Q: The target is the outer-membrane lipoprotein carrier protein of Legionella pneumophila: QTSAEVLQSKLNAIQTMTANFSQIVKAKNREVSRSSGSMALQRPGRFRWQTKDPLEQLIVADGQKMWIYDVDLEQVTVKNQEKGLGGTAALFLSGYDETLTHDFDVSEKQKGKLTVFDLKSKSAKENFQRIKLIFSQSTLIGLELYDQLGQITDVKLVQIKSNPKLPAKLFQFKPPKGVDVVKQ

The starting minibinder is: GRTFRETVKAPDGRIYILETDFDERVLRVYDAKNLDEPVAVYPESEAKAVLRELRRDGEFDPHVA

Predicted structure:
Amino acid sequence: QTSAEVLQSKLNAIQTMTANFSQIVKAKNREVSRSSGSMALQRPGRFRWQTKDPLEQLIVADGQKMWIYDVDLEQVTVKNQEKGLGGTAALFLSGYDETLTHDFDVSEKQKGKLTVFDLKSKSAKENFQRIKLIFSQSTLIGLELYDQLGQITDVKLVQIKSNPKLPAKLFQFKPPKGVDVVKQ
Amino acid sequence: GRTFRETVKAPDGRIYILETDFDERVLRVYDAKNLDEPVAVYPESEAKAVLRELRRDGEFDPHVA
């Protein structure tokens, strides 16, 4: 069984998940962003990504539309949800399907009790040139996303619940009264 | 300093990085192809209005990060 087949099987087993996240973005070997909050996803394509620090932002994807609520700006942006792998951790985690590893050269390495999968893109047209996925057995505990601009998004997940039953309302969003709603 | 970045894509495909700097209390806008110099810098007092207008005018797609 190839590393690609092992990885794809692990990813296919994730249908829902909740966790708390911490995220660091690096560019040119420097930390350029840091955020934390909570997340939930339900594949395919549904997620709730709630940043609580350093600012409040809620992103909800319902499978058709994506809503970005910038709380302090009192503004909601809405757009049609694009297919394929998007350029954020939330879009990656909710958007992959059973063919993901066809687009990447996959290798794996053991680091103590952890398995690190290293995915290198076969095509410059992917949003990510490289992806690392860190598993503790069947649990995804972290990822590193290397975009085509040279930014690295490092996400660590804690308090993980694997495949919980989730209410549909978690992935629904209605703009609050009084906020500016912008369609893109 | 403590900063928050988001990468946004304009309708014509150009990539920008919006950087809120909480220590310097400014909003910097970079063209992603030249991170050495911002193309605009706004004081904190203007940042909310600038961010709201950029998104309202439809010039940025906040789905690239």
């Amino acid at each position: 069984q190839t590393s690609a087949e092992v990885l794809q099987s692990k990813l296919n087993a994730i249908q829902t998940m909740t966790a708390n996240f911490s995220q660091i973005v690096k560019a040119k070997n420097r930390e350029v962003s840091r955020s934390s909050g909570s997340m939930a996803l339900q594949r395919p394509g549904r997620f709730r990504w709630q940043t609580k620090d350093p600012l409040e932002q809620l992103i909800v994807a319902d499978g058709q539309k994506m809503w970005i609520y910038d709380v302090d700006l009192e503004q909601v942006t809405v757009k049609n949800q694009e297919k394929g792998l998007g350029g954020t951790a939330a879009l990656f985690l909710s958007g992959y399907d059973e063919t993901l590893t066809h687009d990447f050269d996959v290798s794996e390495k053991q680091k103590g009790k952890l398995t690190v999968f290293d995915l290198k893109s076969k095509s410059a047209k992917e949003n990510f040139q490289r992806i690392k996925l860190i598993f503790s057995q069947s649990t995804l505990i972290g990822l590193e996303l290397y975009d085509q601009l040279g930014q690295i998004t490092d996400v660590k997940l804690v308090q993980i619940k694997s495949n919980p039953k989730l209410p549909a309302k978690l992935f629904q969003f209605k703009p609050p009264k009084g906020v500016d709603v912008v369609k893109q | 300093g403590r900063t928050f970045r988001e990468t946004v894509k304009a309708p014509d495909g150009r990539i920008y990085i919006l950087e809120t700097d909480f220590d310097e209390r400014v909003l910097r806008v970079y063209d992603a192809k030249n991170l050495d110099e911002p193309v605009a810098v706004y004081p904190e007092s203007e940042a909310k209005a600038v961010l709201r207008e950029l998104r309202r005018d439809g010039e940025f797609d906040p789905h690239v990060a």

A: Every structure and change in binding here comes from prediction, not measurement.

Q: The binder's loop residue His63 only grazes target Gly87, Thr88 and Leu91. Does His63Arg make the association less stable?

A: Yes, it is predicted to be far less stable, so the starting design remains the baseline. The variant cannot be placed reliably on the target, which leaves no contacts to explain the drop.

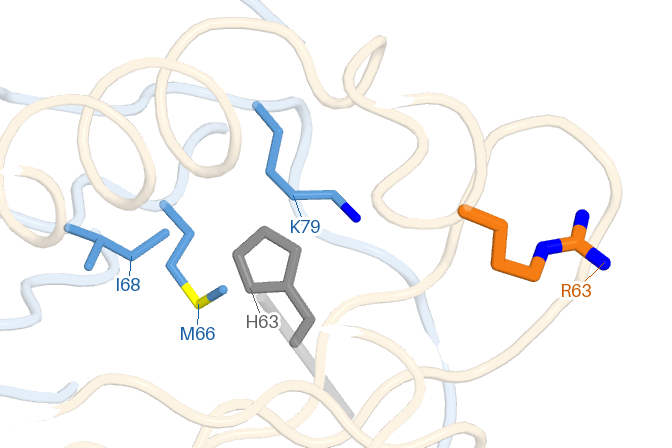
His63Arg, with the old side chain in gray, the new one in orange, and target Met66, Ile68 and Lys79 in blue. In every panel, a dashed line is a polar contact in that particular model; the discussion ignores those that don't recur across predictions.

Q: The binder's helix residue Lys48 rests against target Leu73, and its loop residue Asp61 brushes target Lys79. Is complex formation favoured or disfavoured by Lys48Trp/Asp61His?

A: Strongly disfavoured in the prediction, and neither mutation is kept. No trustworthy arrangement of the complex emerges, and the blame cannot be assigned to either change alone.

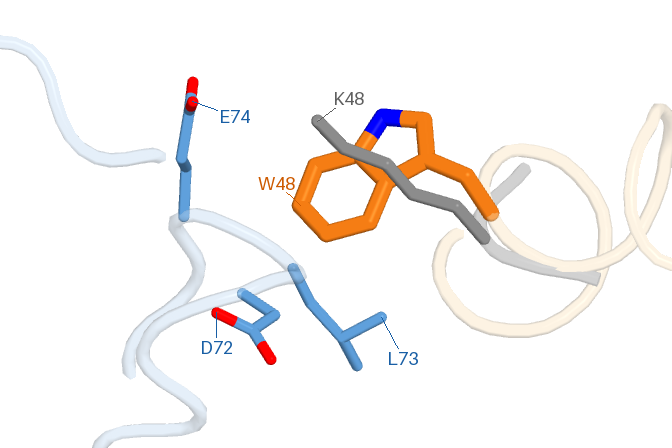
Lys48Trp, shown with target Asp72, Leu73 and Glu74.

Q: Arg5, on the binder's first strand, lies against target Val32 and Ser33, with a backbone hydrogen bond to Ser33. What does Arg5Ala do to affinity?

A: It raises predicted affinity, and this design becomes the baseline. Alanine keeps the Val32 contact and the backbone bond. Target Arg30 gains a salt bridge with binder Glu19 and a hydrogen bond with binder Tyr30, though it also nears the binder's like-charged Arg28. Binder Ala32 and Asp36 let go of target Leu149 and Lys28, respectively. A small side chain may let the strand settle more comfortably.

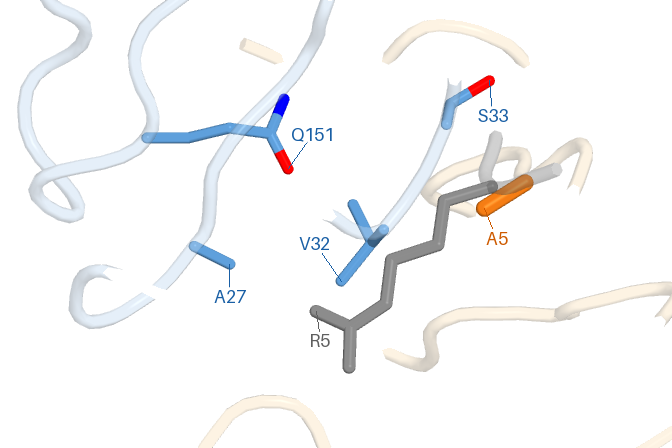
Arg5Ala, shown with target Ala27, Val32, Ser33 and Gln151.

Q: Arg55, in the binder's helix, makes a salt bridge with target Asp70 and a backbone hydrogen bond to target Gln184. Would I regret ordering Arg55Glu?

A: Probably; predicted binding gets much worse, so the baseline stands. There is no dependable bound structure, but reversing the charge would plausibly turn attraction to Asp70 into repulsion.

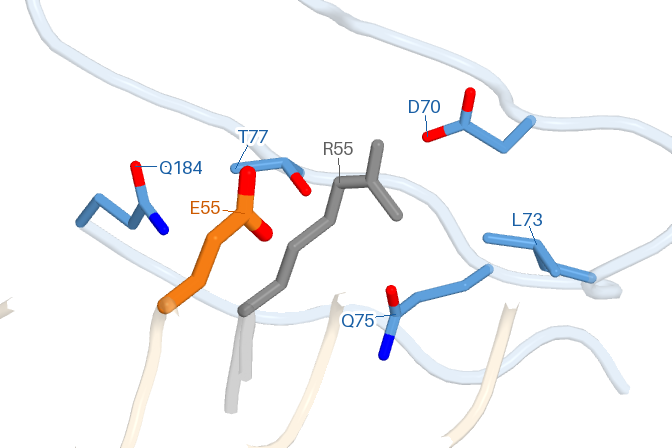
Arg55Glu, shown with target Asp70, Leu73, Gln75, Thr77 and Gln184.

Q: With Ala5 in place, binder His63 sits against target Thr88. Does His63Arg destabilize the association in this setting?

A: No, predicted stability is about the same, and the baseline keeps histidine. Arg63 finds no lasting partner, while binder Arg55 picks up contact with target Leu73. Since the same mutation is very costly in the starting design, its effect seems to depend on the rest of the binder.

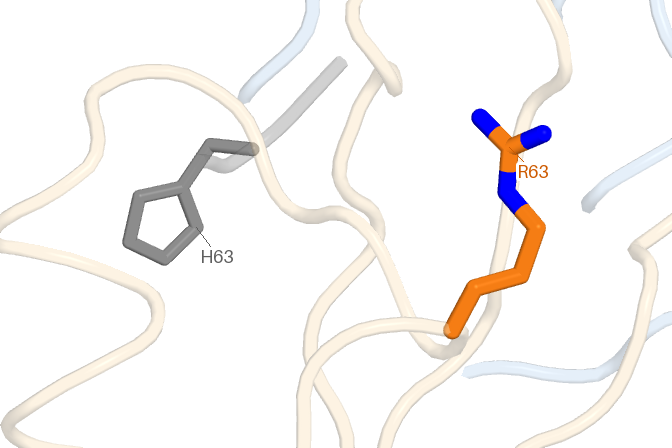
His63Arg, with no target residue near enough to be drawn.

Q: The binder's helix residue Arg56 pairs with target Asp180 and leans on target Val182. Does Arg56Gln favour or disfavour complex formation?

A: The prediction has it heavily disfavoured, so Arg56 stays. The variant's placement is too uncertain to read, but glutamine is shorter and neutral, making the loss of the Asp180 salt bridge a likely cause.

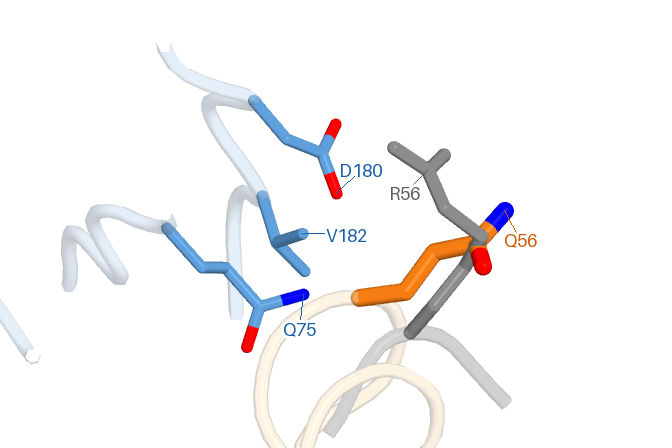
Arg56Gln, shown with target Gln75, Asp180 and Val182.

Q: Arg52, in the same helix, hydrogen-bonds to the target's backbone at Leu73 and Glu74. It also presses on target Leu73 and Gln75, makes a backbone hydrogen bond to Gln75 and forms a salt bridge with Asp180. How does Arg52Thr affect affinity?

A: It lowers computed affinity sharply, and the baseline is unchanged. Threonine manages only a hydrogen bond to Gln75. Binder Lys48 also loses its salt bridge with target Glu74, and binder Leu51 comes away from Leu73, suggesting that the long arginine anchors this stretch of helix.

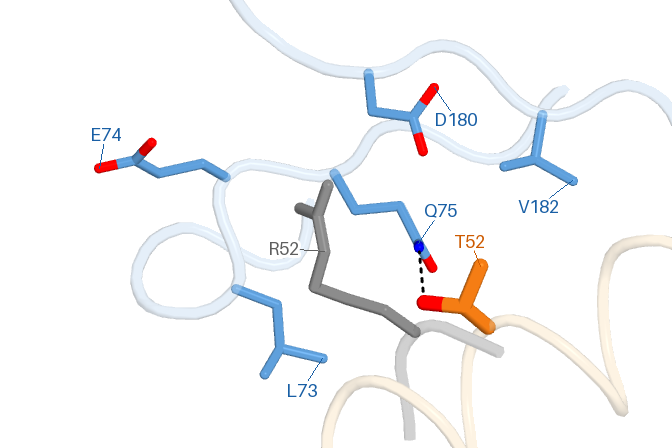
Arg52Thr, shown with target Leu73, Glu74, Gln75, Asp180 and Val182.

Q: Is Arg52Leu, replacing that same arginine, something I'd regret ordering?

A: Probably; binding is expected to be far worse, so arginine stays. The modelled complex is unreliable here. Leucine offers hydrophobic bulk but, like threonine, lacks the reach and charged, hydrogen-donating tip that this site appears to need.

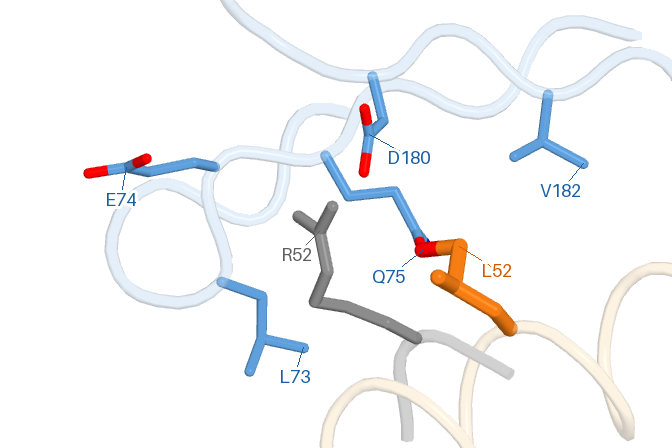
Arg52Leu, shown with target Leu73, Glu74, Gln75, Asp180 and Val182.

Q: Glu19, on the binder's second strand, has a salt bridge with target Arg30. Does Glu19Gln make the association less stable?

A: No, the modelled association becomes more stable, and Gln19 joins Ala5 in the baseline. Glutamine hydrogen-bonds to the backbone of target Val32, and binder Arg28 is no longer close to target Arg30. An amide can donate a hydrogen bond where a carboxylate cannot; that and the eased repulsion may outweigh the lost salt bridge.

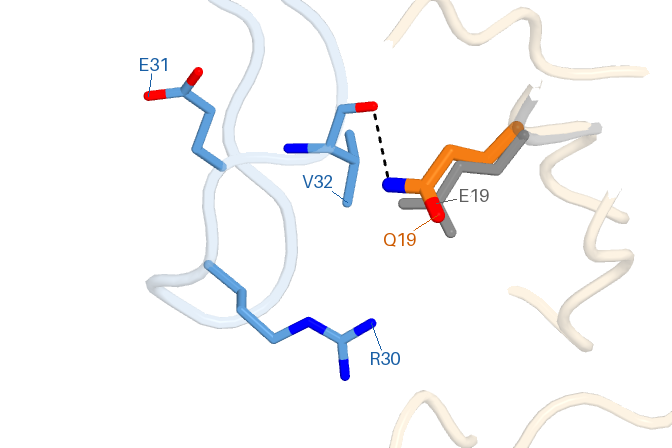
Glu19Gln, shown with target Arg30, Glu31 and Val32.

Q: Thr7, on the binder's first strand, hydrogen-bonds to target Gln151. Is complex formation favoured or disfavoured by Thr7Ser?

A: Neither, by prediction, so Thr7 remains. Serine only skims Gln151. Binder Gly58 gains a backbone hydrogen bond to target Gln184 and binder Phe60 meets target Ile68, but binder Glu6 approaches the like-charged target Asp70. These changes may roughly cancel.

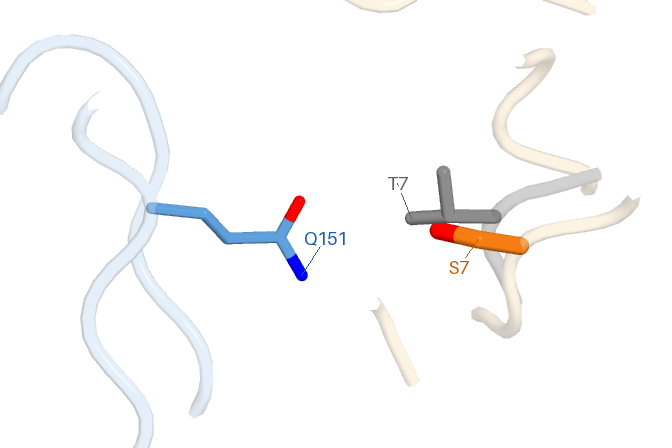
Thr7Ser, shown with target Gln151.

Q: Binder Ala5 nestles against target Val32 and Ser33, with its backbone bond to Ser33. What does Ala5Phe do to affinity?

A: Predicted affinity falls steeply, and the baseline keeps alanine. Phenylalanine preserves those contacts and also reaches target Val25 and Gln151, but the hydrogen bonds from binder Thr7 to Gln151 and from binder Tyr30 to target Arg30 disappear. As with arginine, bulk here seems to disturb the fit of other residues.

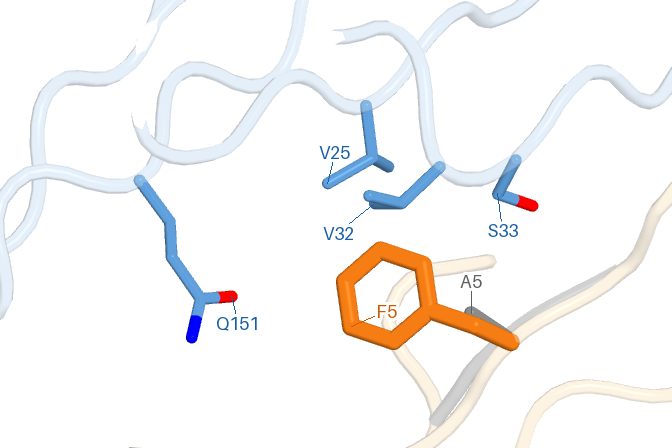
Ala5Phe, shown with target Val25, Val32, Ser33 and Gln151.

Q: In the current baseline, binder Arg55 only brushes target Gln75, Thr77, Val182 and Gln184, and the binder's loop residue Phe60 has no consistent partner. Would I regret ordering Arg55His/Phe60Arg?

A: No, it improves predicted binding, and both mutations enter the baseline. The binder shifts on the target. His55 hydrogen-bonds to Gln75 and has a backbone bond to Gln184. Arg60 lies along target Ile68 and Thr77, forms a salt bridge with Asp70, hydrogen-bonds to Thr77 and makes backbone bonds to Lys79 and Gln184. Binder Arg52 also settles against target Asp180, and binder Gly58 bonds to Gln184. Pairing with Asp70 from the loop may help, but neither mutation can be credited alone.

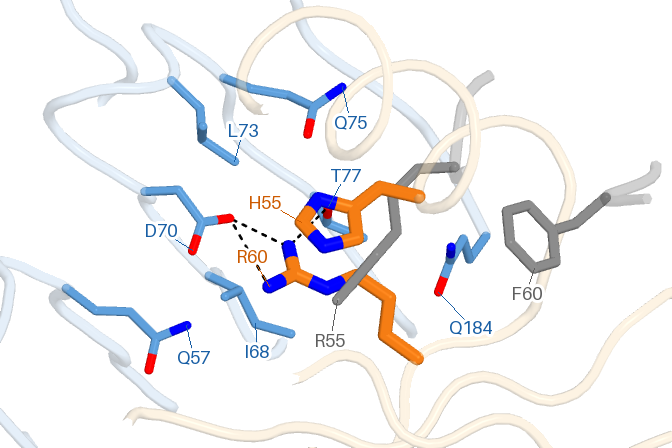
Arg55His/Phe60Arg, shown with target Gln57, Ile68, Asp70, Leu73, Gln75, Thr77 and Gln184.

Q: Given binder His55's bonds to target Gln75 and Gln184, does His55Ser make the association less stable?

A: Yes, much less stable in the model, so His55 is retained. Serine hardly reaches either partner. Binder Arg52 loses its packing against target Leu73 and its backbone bond to Gln75, and binder Glu59 nears the like-charged target Glu82. Serine is probably too short to support the helix here.

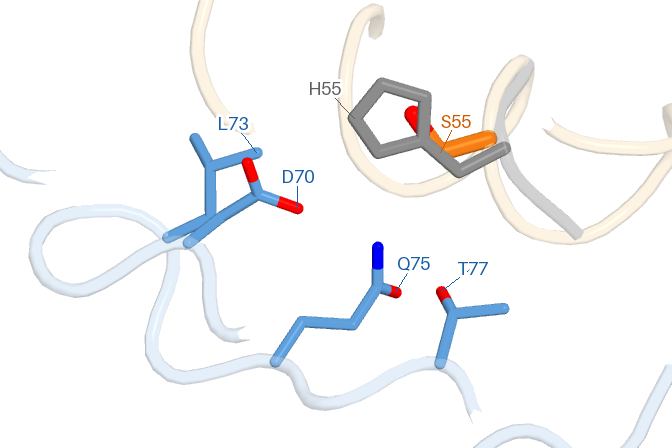
His55Ser, shown with target Asp70, Leu73, Gln75 and Thr77.

Q: The binder's loop residue Asp36 now holds nothing steadily on the target. Does Asp36Gly favour or disfavour complex formation?

A: Neither; computed formation is essentially unaffected, and the baseline stands. Glycine lightly touches target Arg30. Binder Lys33 meets target Leu149, while binder Arg52 stops packing against target Leu73 and binder Glu59 approaches target Glu82. The aspartate apparently contributes little in this arrangement.

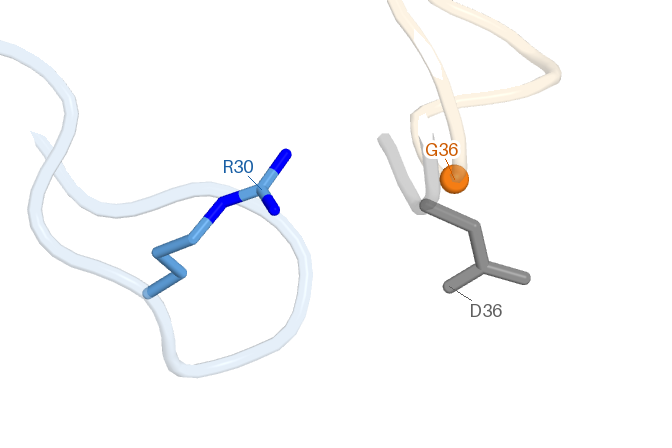
Asp36Gly, shown with target Arg30.

Q: Binder Ala5 contacts target Val32 and Ser33, and binder His55 bonds to target Gln75 and Gln184. What does Ala5Gly/His55Trp do to affinity?

A: It lowers predicted affinity, so neither mutation carries forward. Both positions keep their backbone bonds, but glycine loses alanine's packing and tryptophan lacks the Gln75 hydrogen bond. Binder Arg52 also packs less. New contacts from binder Glu6, His63 and Val64 to target Gln57, Gln23 and Thr88, respectively, seem not to compensate. Either mutation, or both, could be responsible.

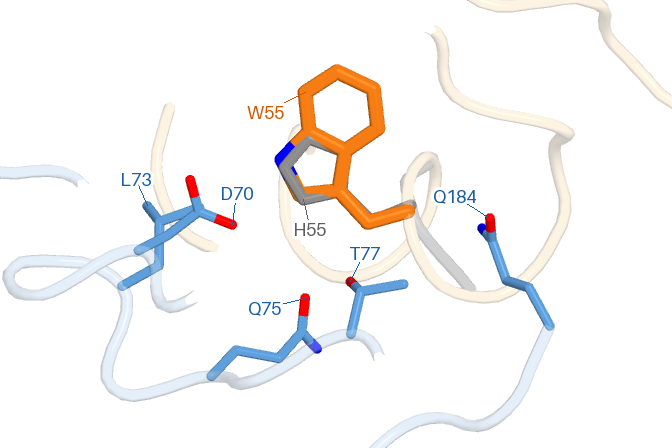
His55Trp, shown with target Asp70, Leu73, Gln75, Thr77 and Gln184.

Q: Binder Lys48 rests on target Leu73 and forms a salt bridge with target Glu74. Would I regret ordering Lys48Arg?

A: Not really; predicted binding is about the same, and the baseline keeps lysine. Arginine preserves both interactions and adds hydrogen bonds to the target's backbone at Asp72 and Leu73. However, binder Arg52 loses its Leu73 packing and binder Glu59 nears target Glu82, which may offset the gain.

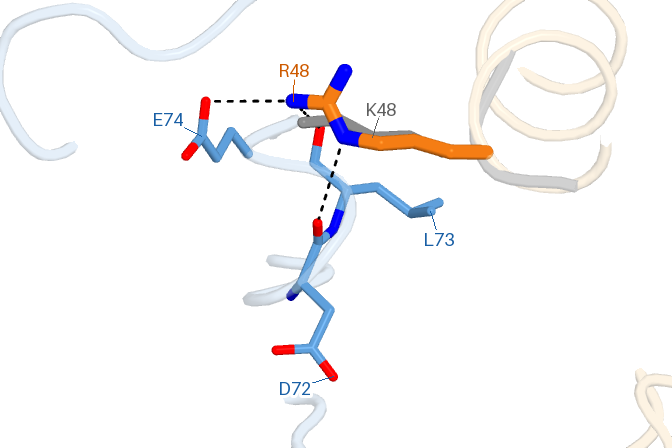
Lys48Arg, shown with target Asp72, Leu73 and Glu74.

Q: Which design is best overall?

A: Arg5Ala/Glu19Gln/Arg55His/Phe60Arg, which has a confidently modelled interface and is predicted to bind far better than the start. Its sequence is: GRTFAETVKAPDGRIYILQTDFDERVLRVYDAKNLDEPVAVYPESEAKAVLRELHRDGERDPHVA

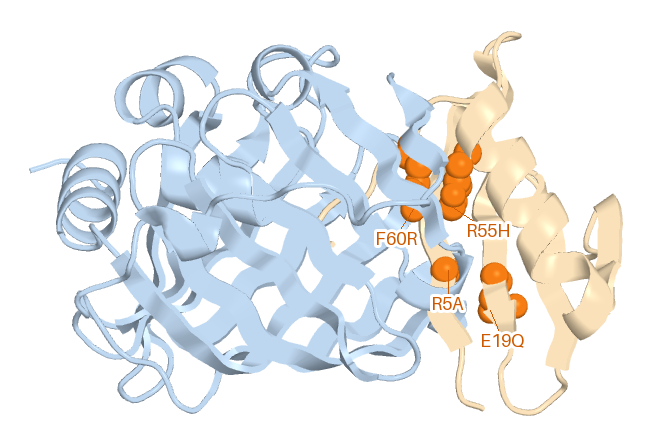
The whole final complex, with the target in pale blue, the binder in pale orange and the side chains that differ from the start as orange spheres.

Q: What does this target want from a binder?

A: The predictions favour long, positive side chains facing the target's acidic residues. Binder Arg52 and Arg56 both engage target Asp180, and either lysine or arginine at binder position 48 serves target Glu74. They also favour binder His55 and Arg60 as a pair, reaching target Gln75 and Asp70, respectively.

Along the target strand at Val32 and Ser33, they favour a small alanine at binder position 5 and a neutral, hydrogen-bonding glutamine at 19. Hydrophobic contacts complete the modelled interface, though no mutation here tests them: binder Phe4 and Phe22 cover target Pro54 and Leu55, while binder Pro62, Val64 and Ala65 sit around target Trp49 and Ile59.

The predictions argue against bulk at binder position 5, glutamate or serine at 55, and shorter, uncharged replacements at 52 or 56. Extra contacts at one position are no guarantee of stronger predicted binding when others are lost nearby.